# Designing an antibody against a DUF960 protein

The target is a DUF960 domain-containing protein from Bacillales: MFEPNKLFYMTRAIAEELPVEHQQFIVQYILKHHQQLTDYLQIFEFYIEDDQQWFIQRQEEPERETTIFVELTTARPIERKVWIMDQVDHVMMLFPEDY

The starting antibody Fv, numbered sequentially along each chain: VH: QVQLVQSGAEVKKPGSSVKVSCKASGYTYSIKVISWVRQAPGQGLEYLGIIFAVDDETNYNEKFKGRVTITADKSTSTAYMELSSLRSEDTAVYYCAREYRLKNEPAGIMAVWGQGTMVTVSS VL: DVVMTQSPLSLPVTLGQPASISCRSSQSVDDIEDMSRLYWFQQRPGQSPRRLIYEISNRDSGVPDRFSGSGSGTDFTLKISRVEAEDVGVYYCMQLRKMQFTFGQGTKLEIK

The predicted pose of the binder on its target:
Amino acid sequence: MFEPNKLFYMTRAIAEELPVEHQQFIVQYILKHHQQLTDYLQIFEFYIEDDQQWFIQRQEEPERETTIFVELTTARPIERKVWIMDQVDHVMMLFPEDY
Amino acid sequence: QVQLVQSGAEVKKPGSSVKVSCKASGYTYSIKVISWVRQAPGQGLEYLGIIFAVDDETNYNEKFKGRVTITADKSTSTAYMELSSLRSEDTAVYYCAREYRLKNEPAGIMAVWGQGTMVTVSS
Amino acid sequence: DVVMTQSPLSLPVTLGQPASISCRSSQSVDDIEDMSRLYWFQQRPGQSPRRLIYEISNRDSGVPDRFSGSGSGTDFTLKISRVEAEDVGVYYCMQLRKMQFTFGQGTKLEIK
Repeated sequence: MFEPNKLFYMTRAIAEELPVEHQQFIVQYILKHHQQLTDYLQIFEFYIEDDQQWFIQRQEEPERETTIFVELTTARPIERKVWIMDQVDHVMMLFPEDY
Repeated sequence: QVQLVQSGAEVKKPGSSVKVSCKASGYTYSIKVISWVRQAPGQGLEYLGIIFAVDDETNYNEKFKGRVTITADKSTSTAYMELSSLRSEDTAVYYCAREYRLKNEPAGIMAVWGQGTMVTVSS
Repeated sequence: DVVMTQSPLSLPVTLGQPASISCRSSQSVDDIEDMSRLYWFQQRPGQSPRRLIYEISNRDSGVPDRFSGSGSGTDFTLKISRVEAEDVGVYYCMQLRKMQFTFGQGTKLEIK
């Protein structure tokens, strides 16, 4: 799943509301760790701690949770949940409400 | 292969609540994504709500605003649907359905269904 | 809100003859990033629903090839090339849009 040569698509809401820098951190994480991503649904929960950007990456099966510091250069920290779904021939980035 | 086994039939009075369970078993014990759908006698299918067990994200049909609550218990691989303030028009068979995906298939929205739970609201 | 309208609601068919069921959506299926969130379900008498077709035209595993789905935008069709006795039941289209699952009214297929 999440093979490095898959095309990444996003919903209109992601394109309009999620800063490009945050999008890029998710894409980089997936490309670097794709062998560890064994569930078709991946959860990226952006949260703020001490005015710094973090995300928690989760998958259900096998249960995994990884906390990552996000060193932002241009965007402001946000609190938002983002889903990444492997759809066989492509990968889709979406907000939960876009499901 | 995954199976969904629902709790047994219930007879309820108007104004009470019902809680239907849906237990996942088989190849995986995880709940994943559970949707709830009902069918009144002789009528069509009607969506109630959905839960994503990984992050407890839920969504509900606006028609049931405030009356439906969907939860999941990962330790028992069981999802629950609770409908409150029951009325006679809530008499229906209640189904759970699970997202299921084989390795080389797209997302399996409502691919596996439970056997249904008859809820009768007797005035 | 999405409204799914099926036609006909009752479909008597002679064994071995074709059947066609129409489904129309009030909201285009194609307006969500080319995702084709349109599905068909079969409910045999006394049974739970069973998914037949996912994403407009793809048959689920174990679904006979006499079933086919087609359409785009707001107009969709389920066809059965040759109806068999086991095809008796109610057929539903469904659209998924923004976590809302909207079913059509159902089409009852019967052998006449």

Every structure and outcome here is a computed prediction, not a laboratory measurement.

## Design 1

Does VH Glu99→Thr + VL Arg37→Tyr + VL Lys98→Asn compromise recognition of the target? Yes, predicted recognition suffers badly, and the starting design remains the running best.

VH Glu99 originally hydrogen-bonds to target Tyr40 and Tyr99, which the shorter threonine may not reach. VL Arg37 only grazes the target, while VL Lys98 bonds through its backbone. The variant cannot be placed reliably, so its contacts are unknown.

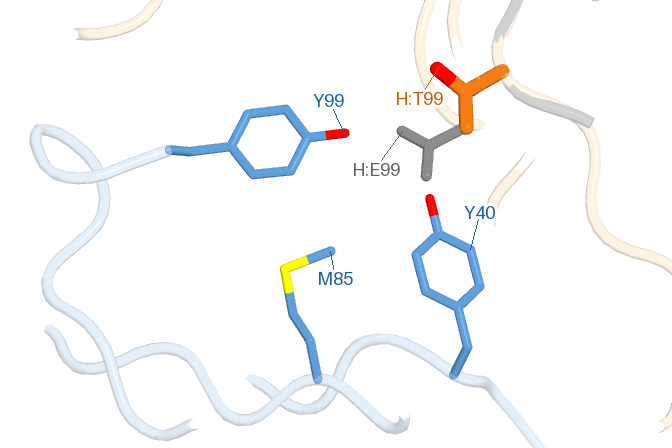
VH Glu99→Thr near target Tyr40 and Tyr99, with the old side chain gray, the new one orange and target residues blue. Here and below, any dashes link polar atoms that lie close in one sampled model; the description keeps to bonds found in a majority of the models.

## Design 2

Does VH Asp55→Ser + VH Glu57→Asp + VL Arg37→Gly retain, exceed or fall short of the running best's binding? It is predicted to fall short.

VH Asp57 preserves glutamate's salt bridge to target Lys81, but VH Ser55 gives up its own, along with a hydrogen bond to target Trp83. VL Gly37 makes no lasting contact. These losses may outweigh new salt bridges from VL Glu33 and Asp34 to target Arg12.

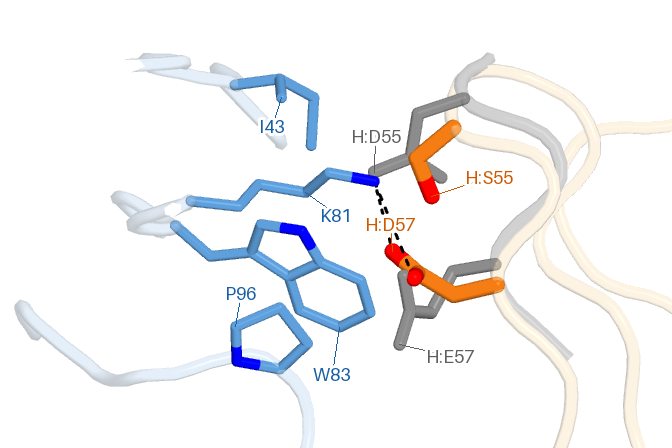
VH Asp55→Ser + VH Glu57→Asp beside target Ile43, Lys81, Trp83 and Pro96.

## Design 3

Is VH Asp55→Glu + VH Glu99→Asp + VL Arg37→Tyr likely to strengthen binding? No, it is predicted to weaken it.

Both acids keep their charge but change length, so reach toward target Lys81 and Tyr40 may matter. With no dependable model of the complex, the new VL tyrosine is also a suspect.

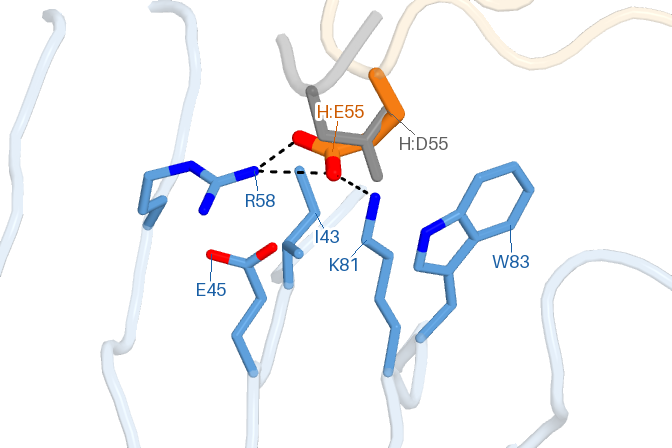
VH Asp55→Glu near target Ile43, Lys81 and Trp83.

## Design 4

Does VH Thr28→Glu + VH Asp55→Ser + VL Met35→Leu compromise recognition? Yes, computed recognition declines.

The binding arrangement is uncertain, but the old contacts suggest reasons. Serine removes a charge facing target Lys81, VH Glu28 brings an acid near target Glu61, and branched leucine may fit target Met92 less well than flexible methionine.

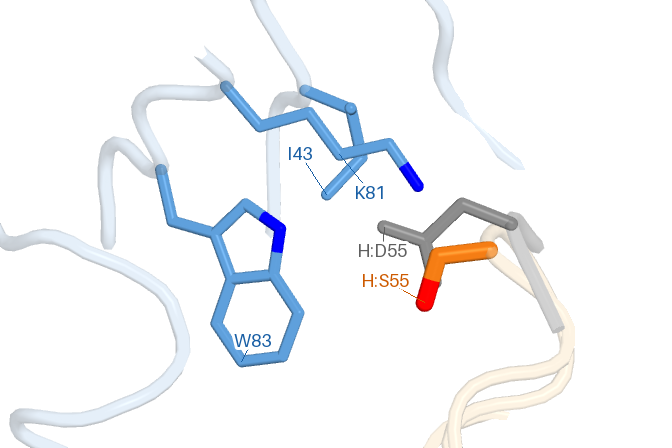
VH Asp55→Ser beside target Ile43, Lys81 and Trp83.

## Design 5

Does VH Thr28→Arg + VH Val54→Lys + VL Lys98→Tyr match, beat or trail the running best? Its predicted binding trails far behind.

VH Val54, in CDR-H2, nestles against target Ile43, Gln59 and Glu60, where a long, charged lysine may fit poorly. No trustworthy structure emerges to separate this from the other mutations.

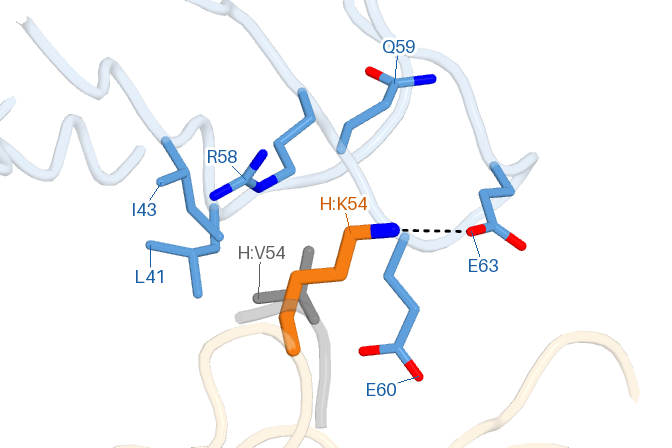
VH Val54→Lys among target Ile43, Gln59 and Glu60.

## Design 6

Is VH Arg101→Val + VL Glu33→Asn + VL Leu96→Tyr likely to strengthen binding? No, much weaker binding is expected.

VH Arg101, in CDR-H3, lies against target Tyr40 and forms a salt bridge with target Asp86, which valine cannot do. The VL mutations alter residues touching target Thr11 and Tyr99. The new contacts are unresolved.

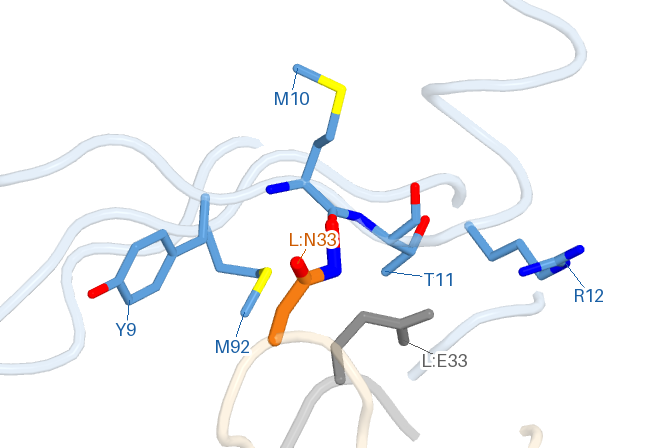
VL Glu33→Asn near target Thr11 and Arg12.

## Design 7

Does VH Ser30→Arg + VH Lys32→His + VL Met99→Trp compromise recognition? Yes, severely, according to the prediction.

VH Ser30 hydrogen-bonds to target Glu61, VH Lys32 pairs with target Asp39, and VL Met99 fits against target Trp83, Pro96 and Tyr99. Bulky arginine and tryptophan could crowd their sites, though the variant's placement is too uncertain to tell.

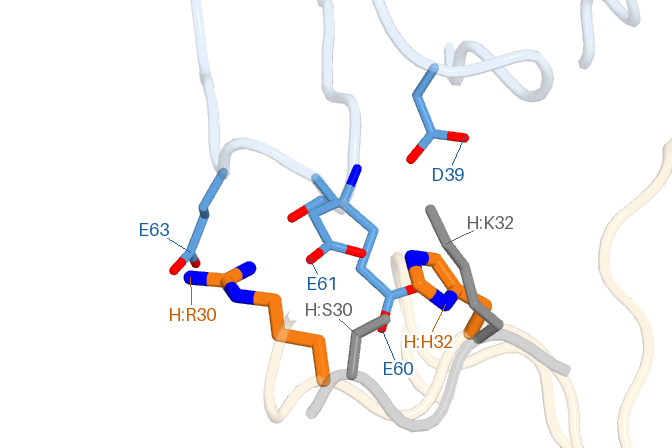
VH Ser30→Arg + VH Lys32→His, overlaid on the earlier pose, near target Asp39, Glu60 and Glu61.

## Design 8

Does VH Thr28→Val + VH Val54→Pro + VH Asn104→Trp retain, exceed or fall short of the running best's binding? It is computed to fall far short.

VH Thr28 and Asn104 only brush target Glu61 and Val88, respectively, whereas VH Val54 is well packed. Proline may distort its loop, but there is no reliable complex to confirm that.

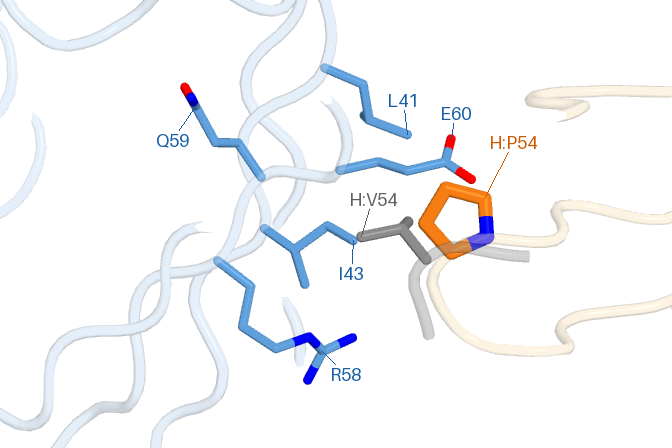
VH Val54→Pro beside target Ile43, Gln59 and Glu60.

## Design 9

Is VH Lys32→Gly + VH Asp56→Gly + VH Glu105→Ile likely to strengthen binding? Yes, the predicted gain is large, and this becomes the running best.

VH Gly32 keeps the backbone hydrogen bond to target Glu60 but loses lysine's salt bridge to target Asp39. VH Arg101 takes over that partner, leaving target Asp86. VH position 56 still makes no steady contact, and VH Ile105 only skims target Met1 and Val88.

The contacts do not readily explain so large a gain. Shedding acids may suit this acidic target, or glycine may let the loops settle, but no single mutation can be credited.

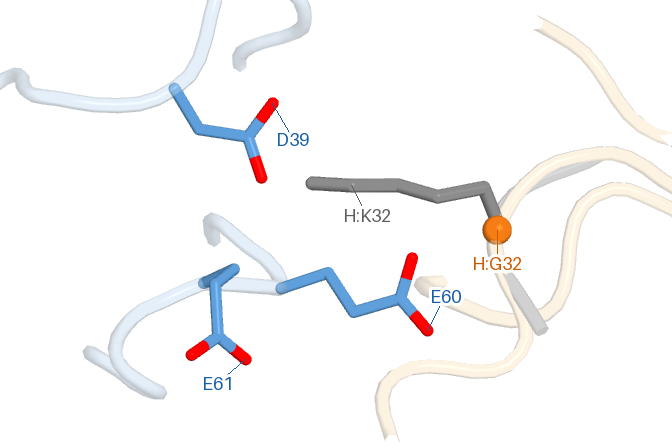
VH Lys32→Gly near target Asp39, Glu60 and Glu61.

## Design 10

Does VH Val54→Asn + VH Ala107→Val + VL Ile32→Gln compromise recognition? Yes, modelled recognition drops sharply.

Asparagine puts a polar amide where valine meets hydrophobic target Ile43, and enlarging VH Ala107 may crowd its neighbour, target Tyr40. VL Ile32 has no stable contact to lose. The variant's own geometry remains unclear.

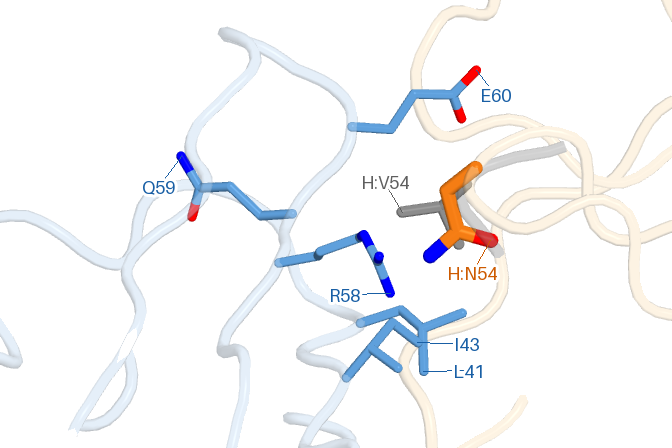
VH Val54→Asn, overlaid on the earlier pose, near target Ile43, Gln59 and Glu60.

## Design 11

Does VH Ala53→Ser + VL Glu33→Asp + VL Leu96→Lys match, beat or trail the running best? It beats it in predicted binding, and all three mutations carry forward.

VH Ser53 adds a hydroxyl and hydrogen-bonds to target Glu60, which alanine hardly reaches. The shorter VL Asp33 turns a glancing contact into packing against target Thr11 and a hydrogen bond to the backbone of target Arg12. VL Lys96 keeps leucine's contact with target Tyr99, now joined by VL Met35 and Phe101. Any of these could contribute.

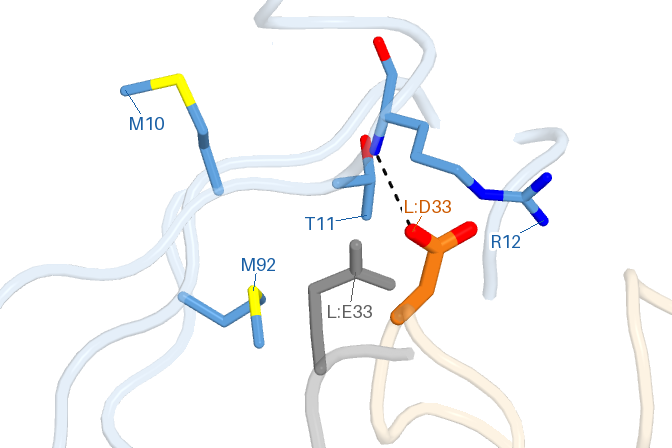
VL Glu33→Asp beside target Thr11 and Arg12.

## Design 12

Is VH Gly32→Lys + VH Ser53→Ala + VH Ile109→Pro likely to strengthen binding? No, it is expected to weaken it.

The restored VH Lys32 forms salt bridges with target Asp39 and Glu61, but VH Arg101 loses its bridge to that aspartate, and VH Ala53 loses the hydrogen bond to target Glu60. VH Pro109, like isoleucine, scarcely meets target Tyr99. New salt bridges apparently need not repay what is lost around them.

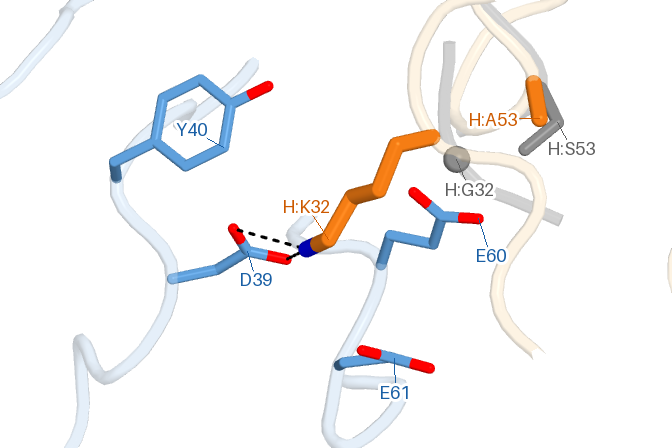
VH Gly32→Lys + VH Ser53→Ala near target Asp39, Tyr40, Glu60 and Glu61.

## Design 13

Does VH Asp55→Asn + VH Pro106→Val + VL Ile32→Thr compromise recognition? Yes, the predicted loss is large.

Although similar in shape to aspartate, neutral VH Asn55 loses target Lys81 and Trp83, keeping only Ile43, which suggests that charge matters here. VH Val106 meets target Gln87 instead of Tyr40, and VH Arg101 also leaves that ring. VL Thr32 loses a faint contact with target Arg12.

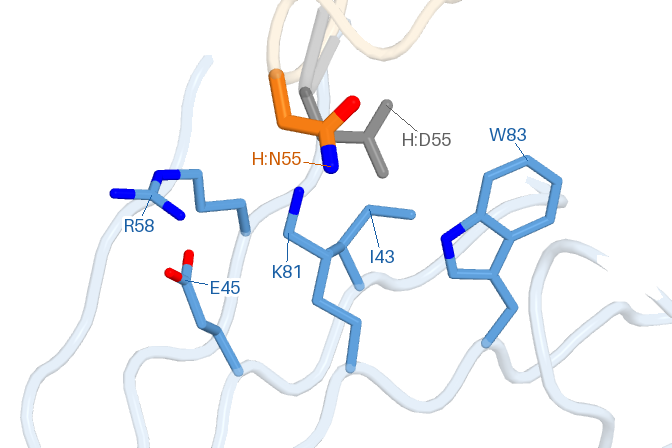
VH Asp55→Asn near target Ile43, Lys81 and Trp83.

## Design 14

Does VH Ile31→Lys + VH Val54→Trp + VH Asp55→Gln retain, exceed or fall short of the running best's binding? It falls far short in the prediction.

VH Lys31 gains a salt bridge to target Glu61, and VH Trp54 trades target Gln59 for Leu41. VH Gln55 still touches target Trp83 but loses the hydrogen bond there and the salt bridge to target Lys81. Extra bulk seems a poor substitute for those polar bonds.

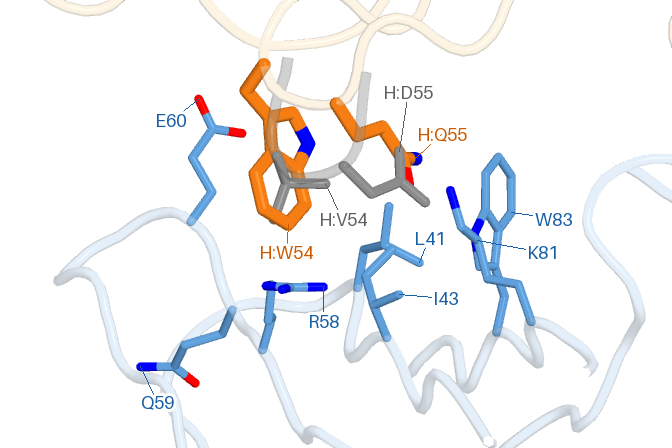
VH Val54→Trp + VH Asp55→Gln among target Leu41, Ile43, Glu60, Lys81 and Trp83.

## Design 15

Is VH Pro106→Lys + VL Met35→His + VL Arg37→Tyr likely to strengthen binding? No, modelled binding is far weaker.

VL Met35 rests on target Met92, Leu94 and Tyr99, a hydrophobic patch that the more polar histidine abandons. VH Lys106 loses proline's contact with target Tyr40, although VH Ile105 moves in. VL Tyr37, like arginine, only grazes target Gln87. Lost packing is a plausible cause.

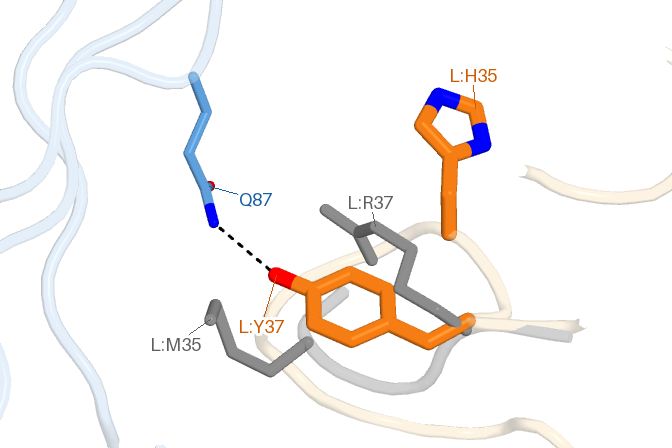
VL Met35→His + VL Arg37→Tyr near target Gln87, with the old binder overlaid on the new pose.

## Design 16

Does VH Val54→Asn + VH Arg101→His + VL Ile32→Asp compromise recognition? Yes, computed recognition is much poorer.

VH His101 stays against target Tyr40 but, being shorter and mostly neutral, lacks arginine's salt bridges to target Asp39 and Glu60. VH Asn54 loses target Gln59, and VL Asp32 brushes acidic target Asp98. Poorer charge matching probably contributes.

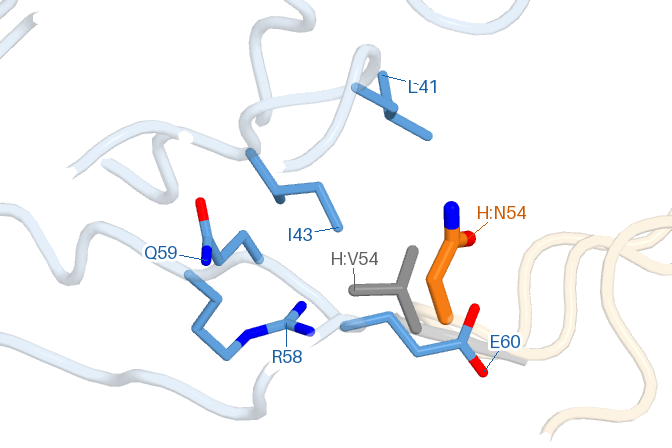
VH Val54→Asn beside target Ile43, Gln59 and Glu60.

## Design 17

Does VH Val54→Leu + VL Asp34→Pro + VL Arg97→Asp match, beat or trail the running best? It trails by a wide margin in predicted binding.

VH Leu54 keeps valine's partners and adds target Arg58, VL Pro34 settles against target Met92, and VL position 97 stays at the fringe of target Tyr99. These contacts do not explain the loss; loop strain or the charge reversal might.

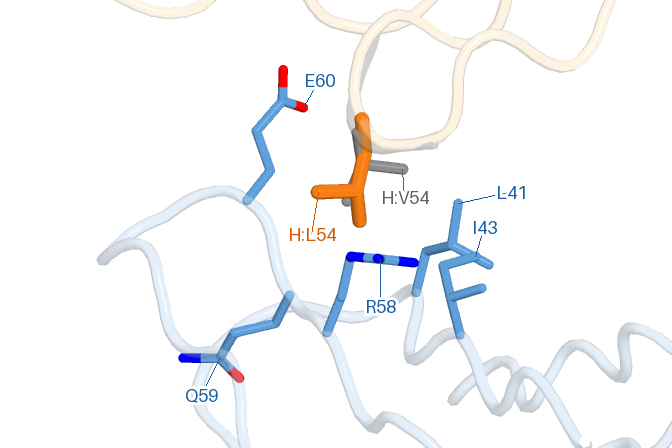
VH Val54→Leu among target Ile43, Arg58, Gln59 and Glu60.

## What this target wants from a binder

Design 11 is the best overall, with far stronger predicted binding than the start. It carries VH Lys32→Gly + VH Ala53→Ser + VH Asp56→Gly + VH Glu105→Ile + VL Glu33→Asp + VL Leu96→Lys.

Its sequence: VH: QVQLVQSGAEVKKPGSSVKVSCKASGYTYSIGVISWVRQAPGQGLEYLGIIFSVDGETNYNEKFKGRVTITADKSTSTAYMELSSLRSEDTAVYYCAREYRLKNIPAGIMAVWGQGTMVTVSS VL: DVVMTQSPLSLPVTLGQPASISCRSSQSVDDIDDMSRLYWFQQRPGQSPRRLIYEISNRDSGVPDRFSGSGSGTDFTLKISRVEAEDVGVYYCMQKRKMQFTFGQGTKLEIK

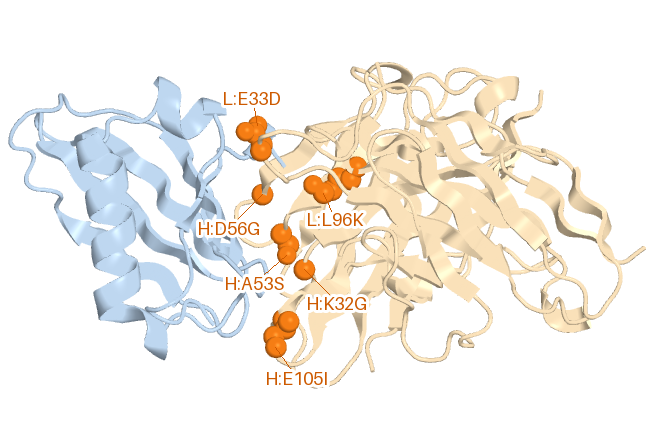
The final complex, with the target pale blue, the binder pale orange and side chains that differ from the start as orange spheres.

In CDR-H2, the predictions favor a small hydrogen-bond donor at VH 53 for target Glu60, compact valine at VH 54 against target Ile43, and VH Asp55 and Glu57 facing target Lys81 and Trp83. They also favor VH Gly32 alongside a long, positive VH Arg101 that reaches target Asp39 and Glu60, while VH Glu99 and Pro106 hold target Tyr40.

Around target Tyr99, the favored surface is largely hydrophobic, built from VH Phe52 and VL Met35, Met99 and Phe101. A short, polar VL Asp33 engages target Thr11 and Arg12.

The predictions discourage enlarging or adding polarity to VH Val54, neutralizing or lengthening VH Asp55, shortening VH Glu99, and replacing VH Arg101 or those VL methionines. Because every mutation comes with others, these preferences for individual positions remain inferences.